Side-chain swaps in a minibinder against HPr

The target was the bacterial phosphocarrier protein HPr.

Target sequence: MEQRAVNSSALVQEFVVANRLGIHARVAAQIARVACRFESEVLMTKCGITVNGKSILDLMTLICPYGSKVHVSAKGSDAAEALNELAALFQTKFGEP

Starting binder: GIPFDELSHADKKRVILRRLIAQEKKEVEEKKREIAAIKDPRAREEEFEFSRLMLLELLSHGKDDGEGQKELRAIIAELDRR

Folding the sequences together gives this model.
């Protein structure tokens, strides 16, 4: 999954929600906690709807069951690092089956 | 009623917050038992801290829901009795 520049400091990467329960409250909290460690703005997009990736409630509004494709964008000096760490969460299925 | 997908972003968040409060209230005792069952003390403390921080973040987002604030504070207090 390749990072892609969309403007001068923003990167975007596509992920698939591969855990069976999808992005429920615990998963949203994991995403937000990781994202909050970075200064970059982190946004998540599904089906044209974009929300704040640092907010549990925002993430929950997207409704991302198993198999959902989402785009995560990061903008800021640590954007690549933010996307790398978020990629690890998606790749390990948030520690869930 | 209005379908969830047609709600404003603010209203979607309110619906989700109320559902999460209800779920956390219902599950707090089981969560305490699950945390207590973690054998590695470091992993146990990390899970407790994660659960507590999640509730605190929900508390920060629900400032205009006074009843929700009371319920969340009660859930946090119960979790803290671990």

Every structure and outcome here came from a computer model's assessment of the interface, and none was measured in an experiment.

1. The first swap was I16F, in helix 1 of the binder, and it gave a far poorer predicted binder than the start. I16 had rested against target L57, M60 and T61, whereas with phenylalanine the model could not place the binder reliably. A rigid aromatic ring was probably too bulky for a spot that accommodated a branched aliphatic side chain. The starting design remained the current lead.

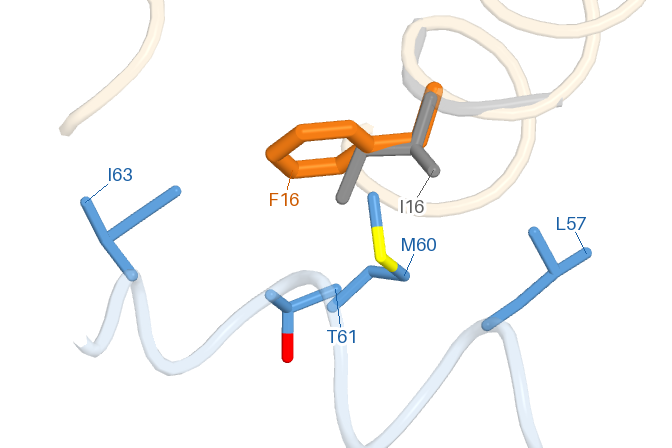
I16F beside target L57, M60, T61 and I63, with the old side chain in gray, the new one in orange and target residues in blue. In every panel, a dashed line is a polar contact in that particular model; the text goes by what most predictions agree on, which may be fewer bonds.

2. F50Y, in helix 2, made the design much less likely to bind, by the model. The phenylalanine had lain across target R26, A29, Q30 and R33, but tyrosine kept only Q30. Binder H61 picked up a contact with target S55, which did not compensate. Tyrosine differs only by a hydroxyl, so the added length or polarity at the tip of the ring may have unseated it.

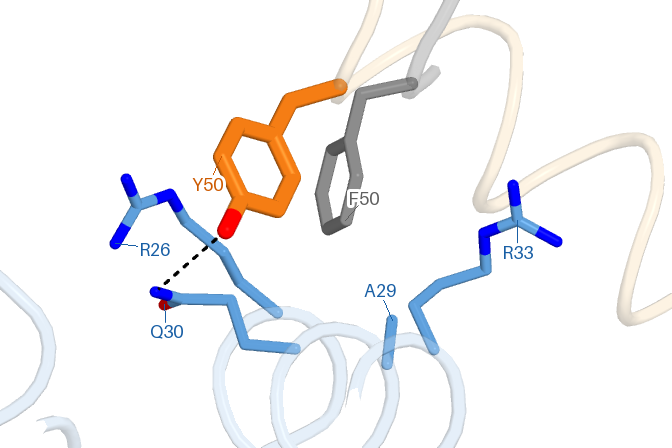
F50Y with target R26, A29, Q30 and R33.

3. Tryptophan at the same position, F50W, was a poorer predicted binder than the current lead. The larger ring kept target R33 but otherwise sat further along the helix, on A32 and C36. Binder E47 gained a salt bridge to target R33, binder M54 a contact with I56, and binder E57 a hydrogen bond to S55. Meanwhile, binder H9 and K12 let go of target D58 and T61, respectively. Making room for the ring apparently shifted the binder at the expense of helix 1.

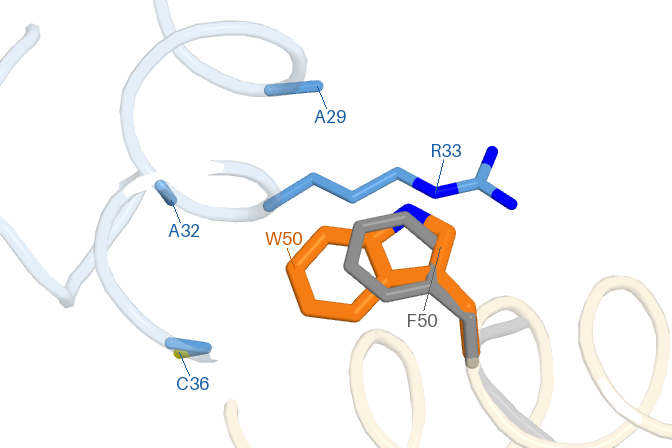
F50W with target A29, A32, R33 and C36, the old binder superimposed on the new pose.

4. With F4I, in the loop ahead of helix 1, the model rated binding far less likely. F4 had touched I63 in a target loop. Isoleucine found no lasting partner, and binder K12 also lost target T61. Both side chains are hydrophobic, so the ring's reach and broad face were probably what mattered.

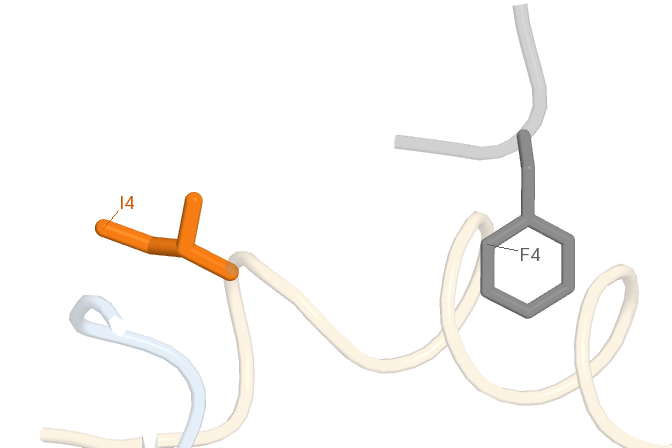
F4I, with the old binder superimposed on the new pose and no target residue near enough to draw.

5. The charge reversal E57K, in helix 2, produced a much poorer predicted binder. The glutamate had leaned on target I56, and the lysine variant had no dependable docking position. Repulsion from nearby target R33 was one plausible cause, though there were no trustworthy new contacts to check this against.

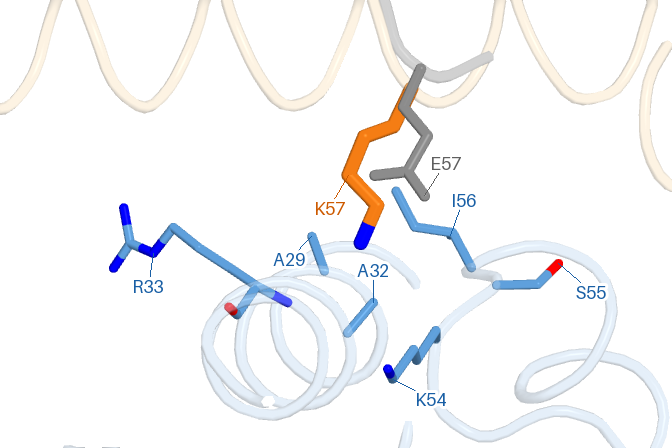
E57K overlaid on the earlier design's pose, with target A29, A32, R33, K54, S55 and I56.

6. L20V shortened a side chain in helix 1 and made the design more likely to bind, by the model. Leucine had only grazed target A25, L57 and M60, while valine settled against M60. The more compact residue seems to have fitted this hydrophobic surface better despite having one carbon fewer. This variant became the current lead.

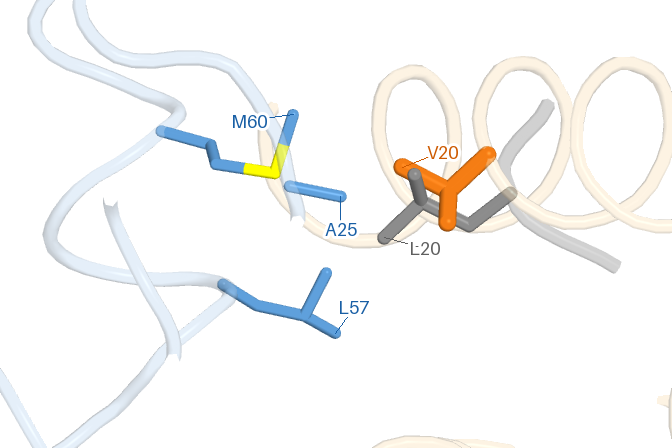
L20V with target A25, L57 and M60.

7. Adding H61E, in helix 2, gave a better predicted binder than L20V alone. Histidine had simply rested on target L57. Glutamate lay against target S55, I56 and L57, hydrogen bonding to S55 and to the backbone of I56 and L57, and binder L58 gained contact with I56 as well. A target helix begins at I56, and the first turn of a helix exposes backbone NH groups that suit a carboxylate. Such capping probably explained the gain. The current lead now carried L20V and H61E.

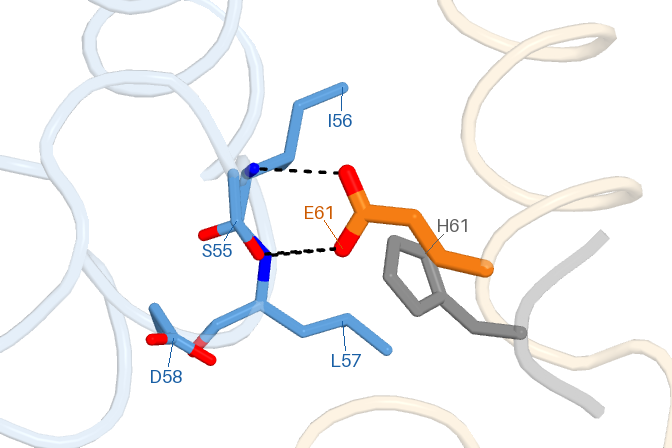
H61E with target S55, I56, L57 and D58.

8. This step combined K12H, I16V and L17K in helix 1, and the result was far less likely to bind, by the model. H12 lost the lysine's contact with target T61, although V16 still met target M60 and T61, and K17 still met target L57. Elsewhere, binder F4, H9 and V20 lost their packing against target I63, D58 and A25, respectively. That whole side of the binder appeared to loosen, but no single swap could be blamed.

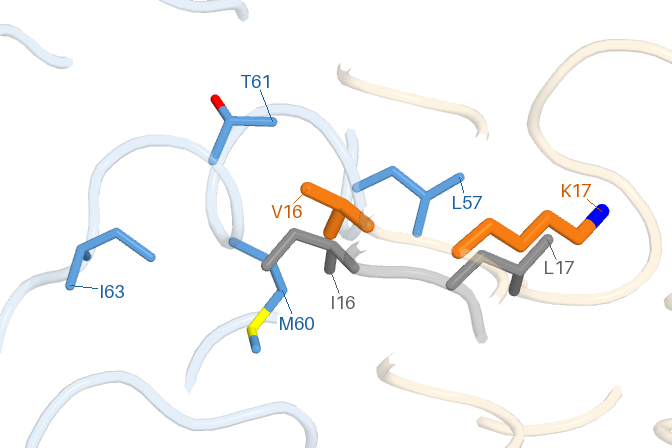
I16V and L17K with target L57, M60, T61 and I63.

9. E61Y was a poorer predicted binder than the current lead. Tyrosine stayed against target I56 and L57 and kept the hydrogen bond to the I56 backbone. It gave up S55 and the bond to the L57 backbone, and binder L58 slipped off target I56. This supported the capping interpretation, since neither tyrosine nor histidine reproduced the carboxylate's hydrogen bonding.

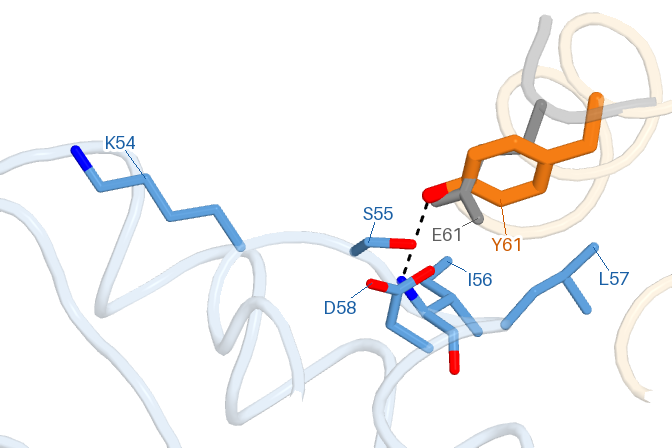
E61Y with target K54, S55, I56, L57 and D58.

10. D5E, in the binder's opening loop, left the predicted chance of binding about the same. Neither acid held a lasting contact with HPr, and the swap preserved the charge while adding only a methylene. It was not carried forward.

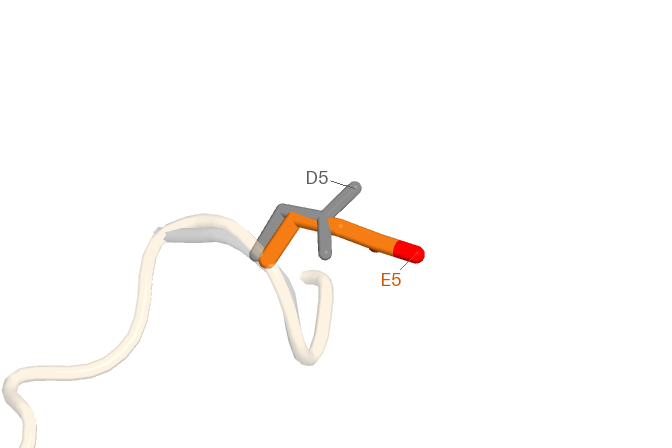
D5E, with no target residue close enough to show.

11. After E57A, the design was about as likely to bind as the current lead, by the model. Alanine only brushed target I56, where glutamate had packed, and binder I16 and M54 lost their respective contacts with target T61 and A25. The glutamate therefore looked dispensable here, suggesting that the trouble in step 5 came from introducing lysine. The current lead kept E57.

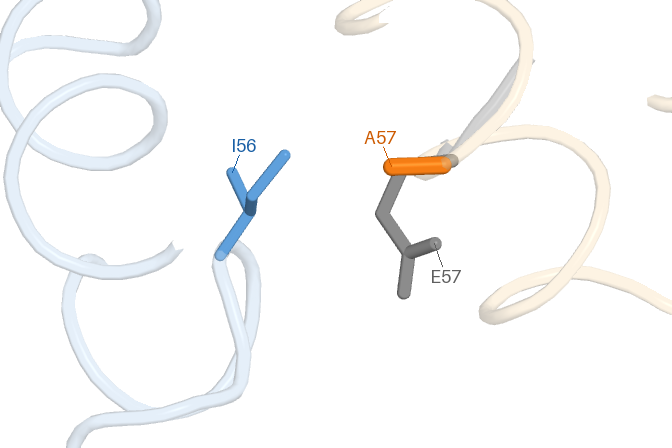
E57A with target I56.

12. K26R, in the binder's helix 1, made no real difference to predicted binding. Neither lysine nor arginine engaged the target in a sustained way, so this exchanged one positive side chain for another outside the interface. The swap was set aside.

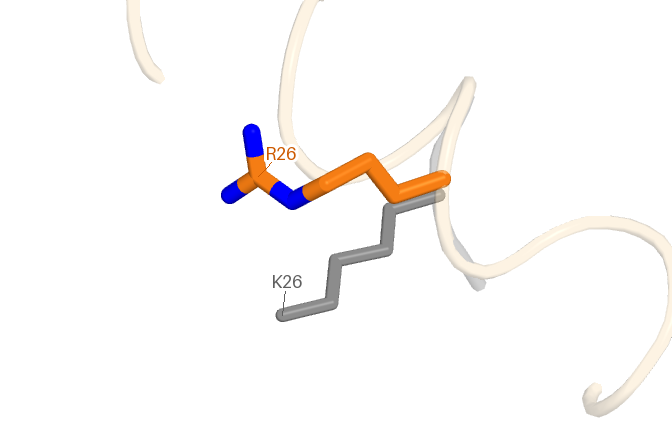
The binder's K26R swap, with no target residue near enough to draw.

13. E57D came out as a comparable predicted binder. The shorter acid traded packing against target I56 for a salt bridge with target R33. That pairing fitted the idea that lysine had been repelled here. Still, aspartate, glutamate and alanine fared alike, so the salt bridge seemed to offer little net benefit, and the current lead stayed as it was.

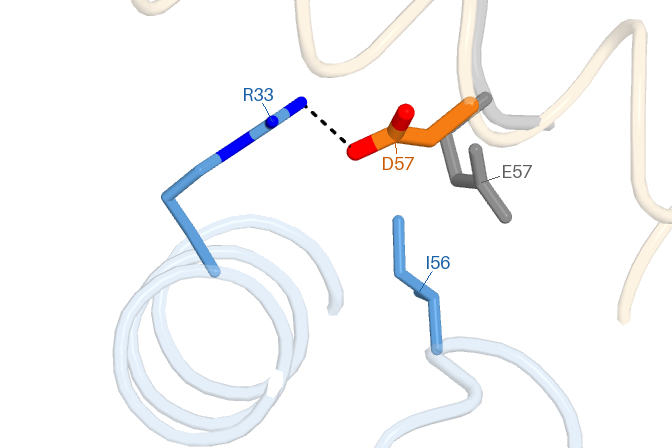
E57D with target R33 and I56.

14. K70E reversed a charge in helix 3, and the model found binding about equally likely. Neither residue had a stable contact with HPr, which probably explained why a reversal was tolerated here when the one at binder position 57 was not. K70 was retained.

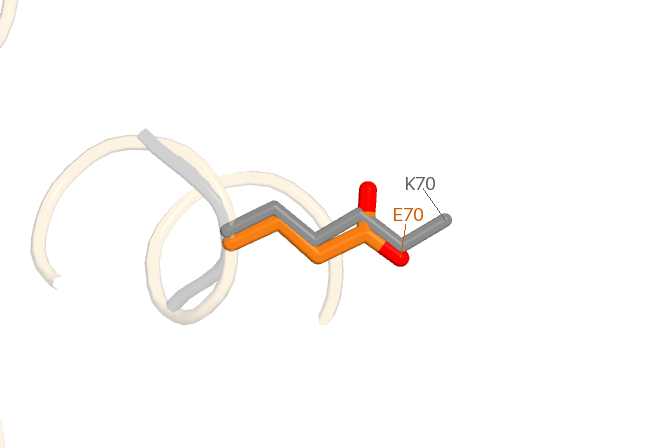
K70E, with no target residue within drawing range.

15. F4W was neither a better nor a poorer predicted binder. In the current lead, F4 touched target T61 and I63, and tryptophan kept both, although binder I16 lost target T61 and binder M54 lost target A25. Taken with F4I, this suggested that the position needed a large aromatic face and could use either ring. F4 stayed.

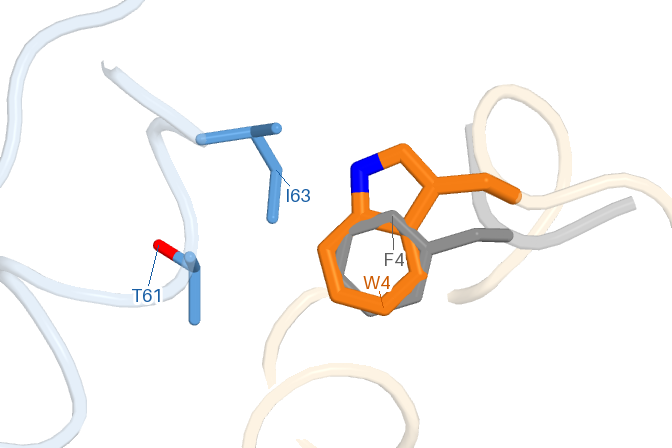
F4W with target T61 and I63.

16. Together, L17F, F50D and L58M made the design less likely to bind, by the model. F17 preserved the contact with target L57, and M58 those with target I56 and L57. D50, however, only skimmed target R33 and left R26, A29 and Q30, while binder E57 gained a salt bridge to R33. Losing the ring was the likeliest cause, as a short acid cannot cover the same surface even near arginines, but the swaps were not tested separately.

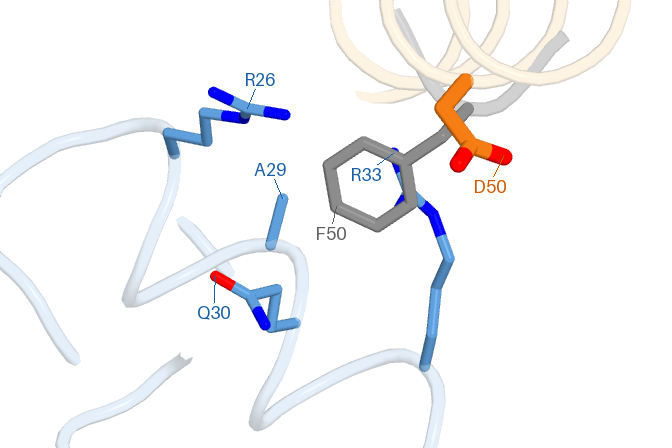
F50D with target R26, A29, Q30 and R33.

17. The combination of K12Y, F50Q and E61M yielded a far poorer predicted binder. The original residues had engaged target T61, the patch from R26 to R33, and the stretch from S55 to L57, respectively. The variant could not be placed with any certainty. Removing the ring and the capping carboxylate at once plausibly cost helix 2 its hold, though each swap's share was unknown.

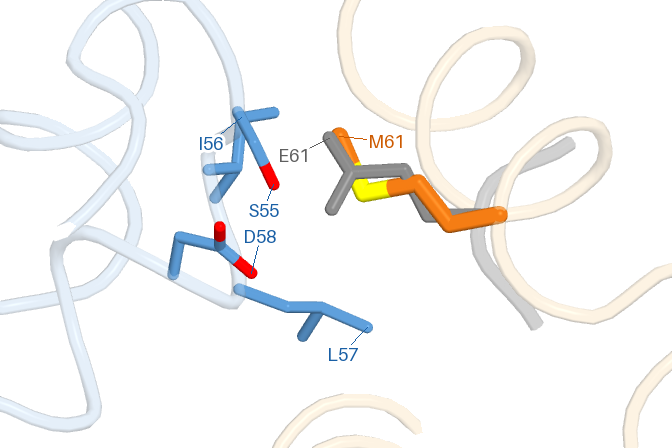
E61M with target S55, I56, L57 and D58.

18. L53G and D65L in helix 2, along with R73K in helix 3, gave a better predicted binder. Position 53 only grazed target R33 before and after. L65 came lightly against target L57, where aspartate had held no contact, and position 73 stayed out of the interface. Binder K13 also gained packing against target D58. These small changes did not clearly explain the improvement or single out a swap. All three were carried into the current lead.

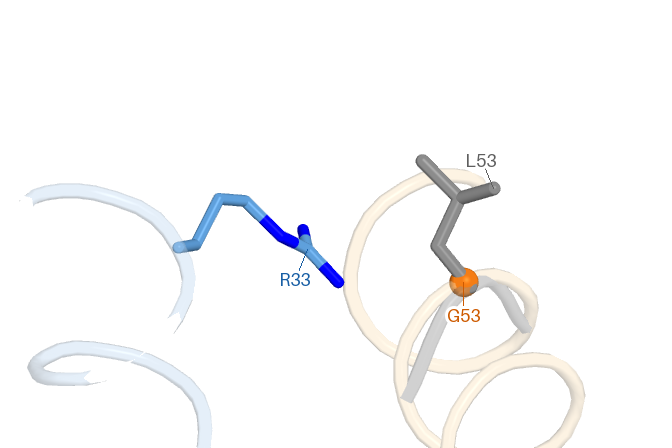
L53G with target R33.

19. H9L, G53Q and K73R left the design about as likely to bind, by the model. L9 kept contact with target T61 but lost the histidine's hydrogen bond to target D58, and binder K13 no longer packed against D58. Q53 just brushed target R33, as glycine had, and R73 found no steady partner. In this combination, neither the H9 hydrogen bond, G53 nor K73 appeared essential. The current lead was unchanged.

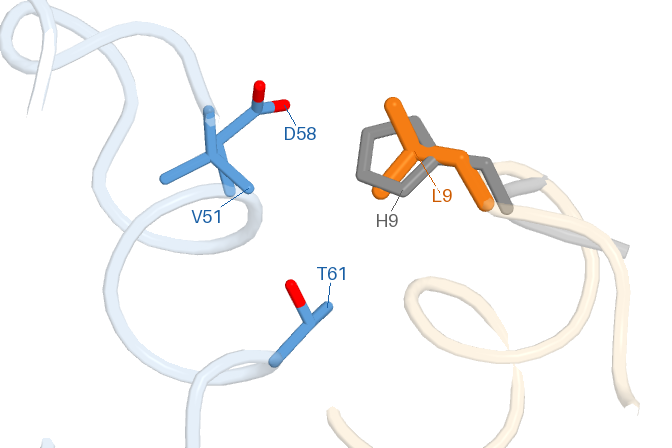
H9L with target V51, D58 and T61.

The best design overall was the one from step 18, carrying L20V, L53G, H61E, D65L and R73K. It was a far better predicted binder than the start, and its interface was modelled with confidence.

Final binder: GIPFDELSHADKKRVILRRVIAQEKKEVEEKKREIAAIKDPRAREEEFEFSRGMLLELLSEGKDLGEGQKELKAIIAELDRR

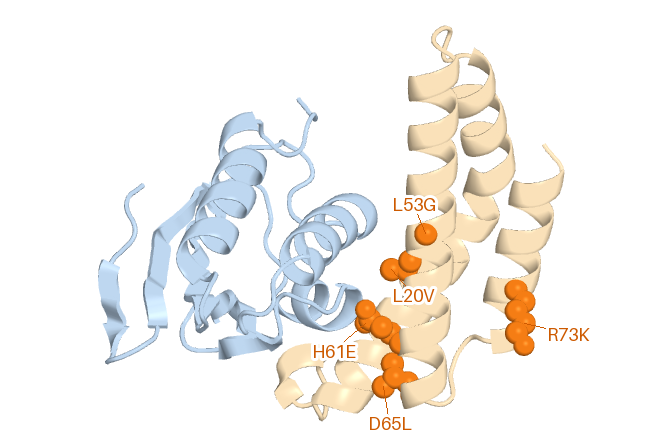
The whole final complex, with the target in pale blue, the binder in pale orange and side chains that differ from the start as orange spheres.

Against HPr, the predictions favored two anchors on the binder's helix 2. One was phenylalanine at 50, spread over target R26, A29, Q30 and R33. The other was glutamate at 61, hydrogen bonded to target S55 and the backbone of I56 and L57. The best design also covered target A25, A29, I56, L57 and M60 with nonpolar side chains at binder positions 16, 17, 20, 54 and 58, and compact ones did better at 16 and 20. Binder position 4 did best with an aromatic ring, phenylalanine or tryptophan, reaching target I63. Binder K13 and H9 supplied polar partners for target D58, although H9 appeared replaceable.

On the binder, the predictions argued against phenylalanine at 16, isoleucine at 4, lysine at 57, histidine or tyrosine at 61, and replacing F50, even with another aromatic. They tolerated either acid or alanine at 57, and were indifferent to the swaps tried outside the interface at 5, 26 and 70.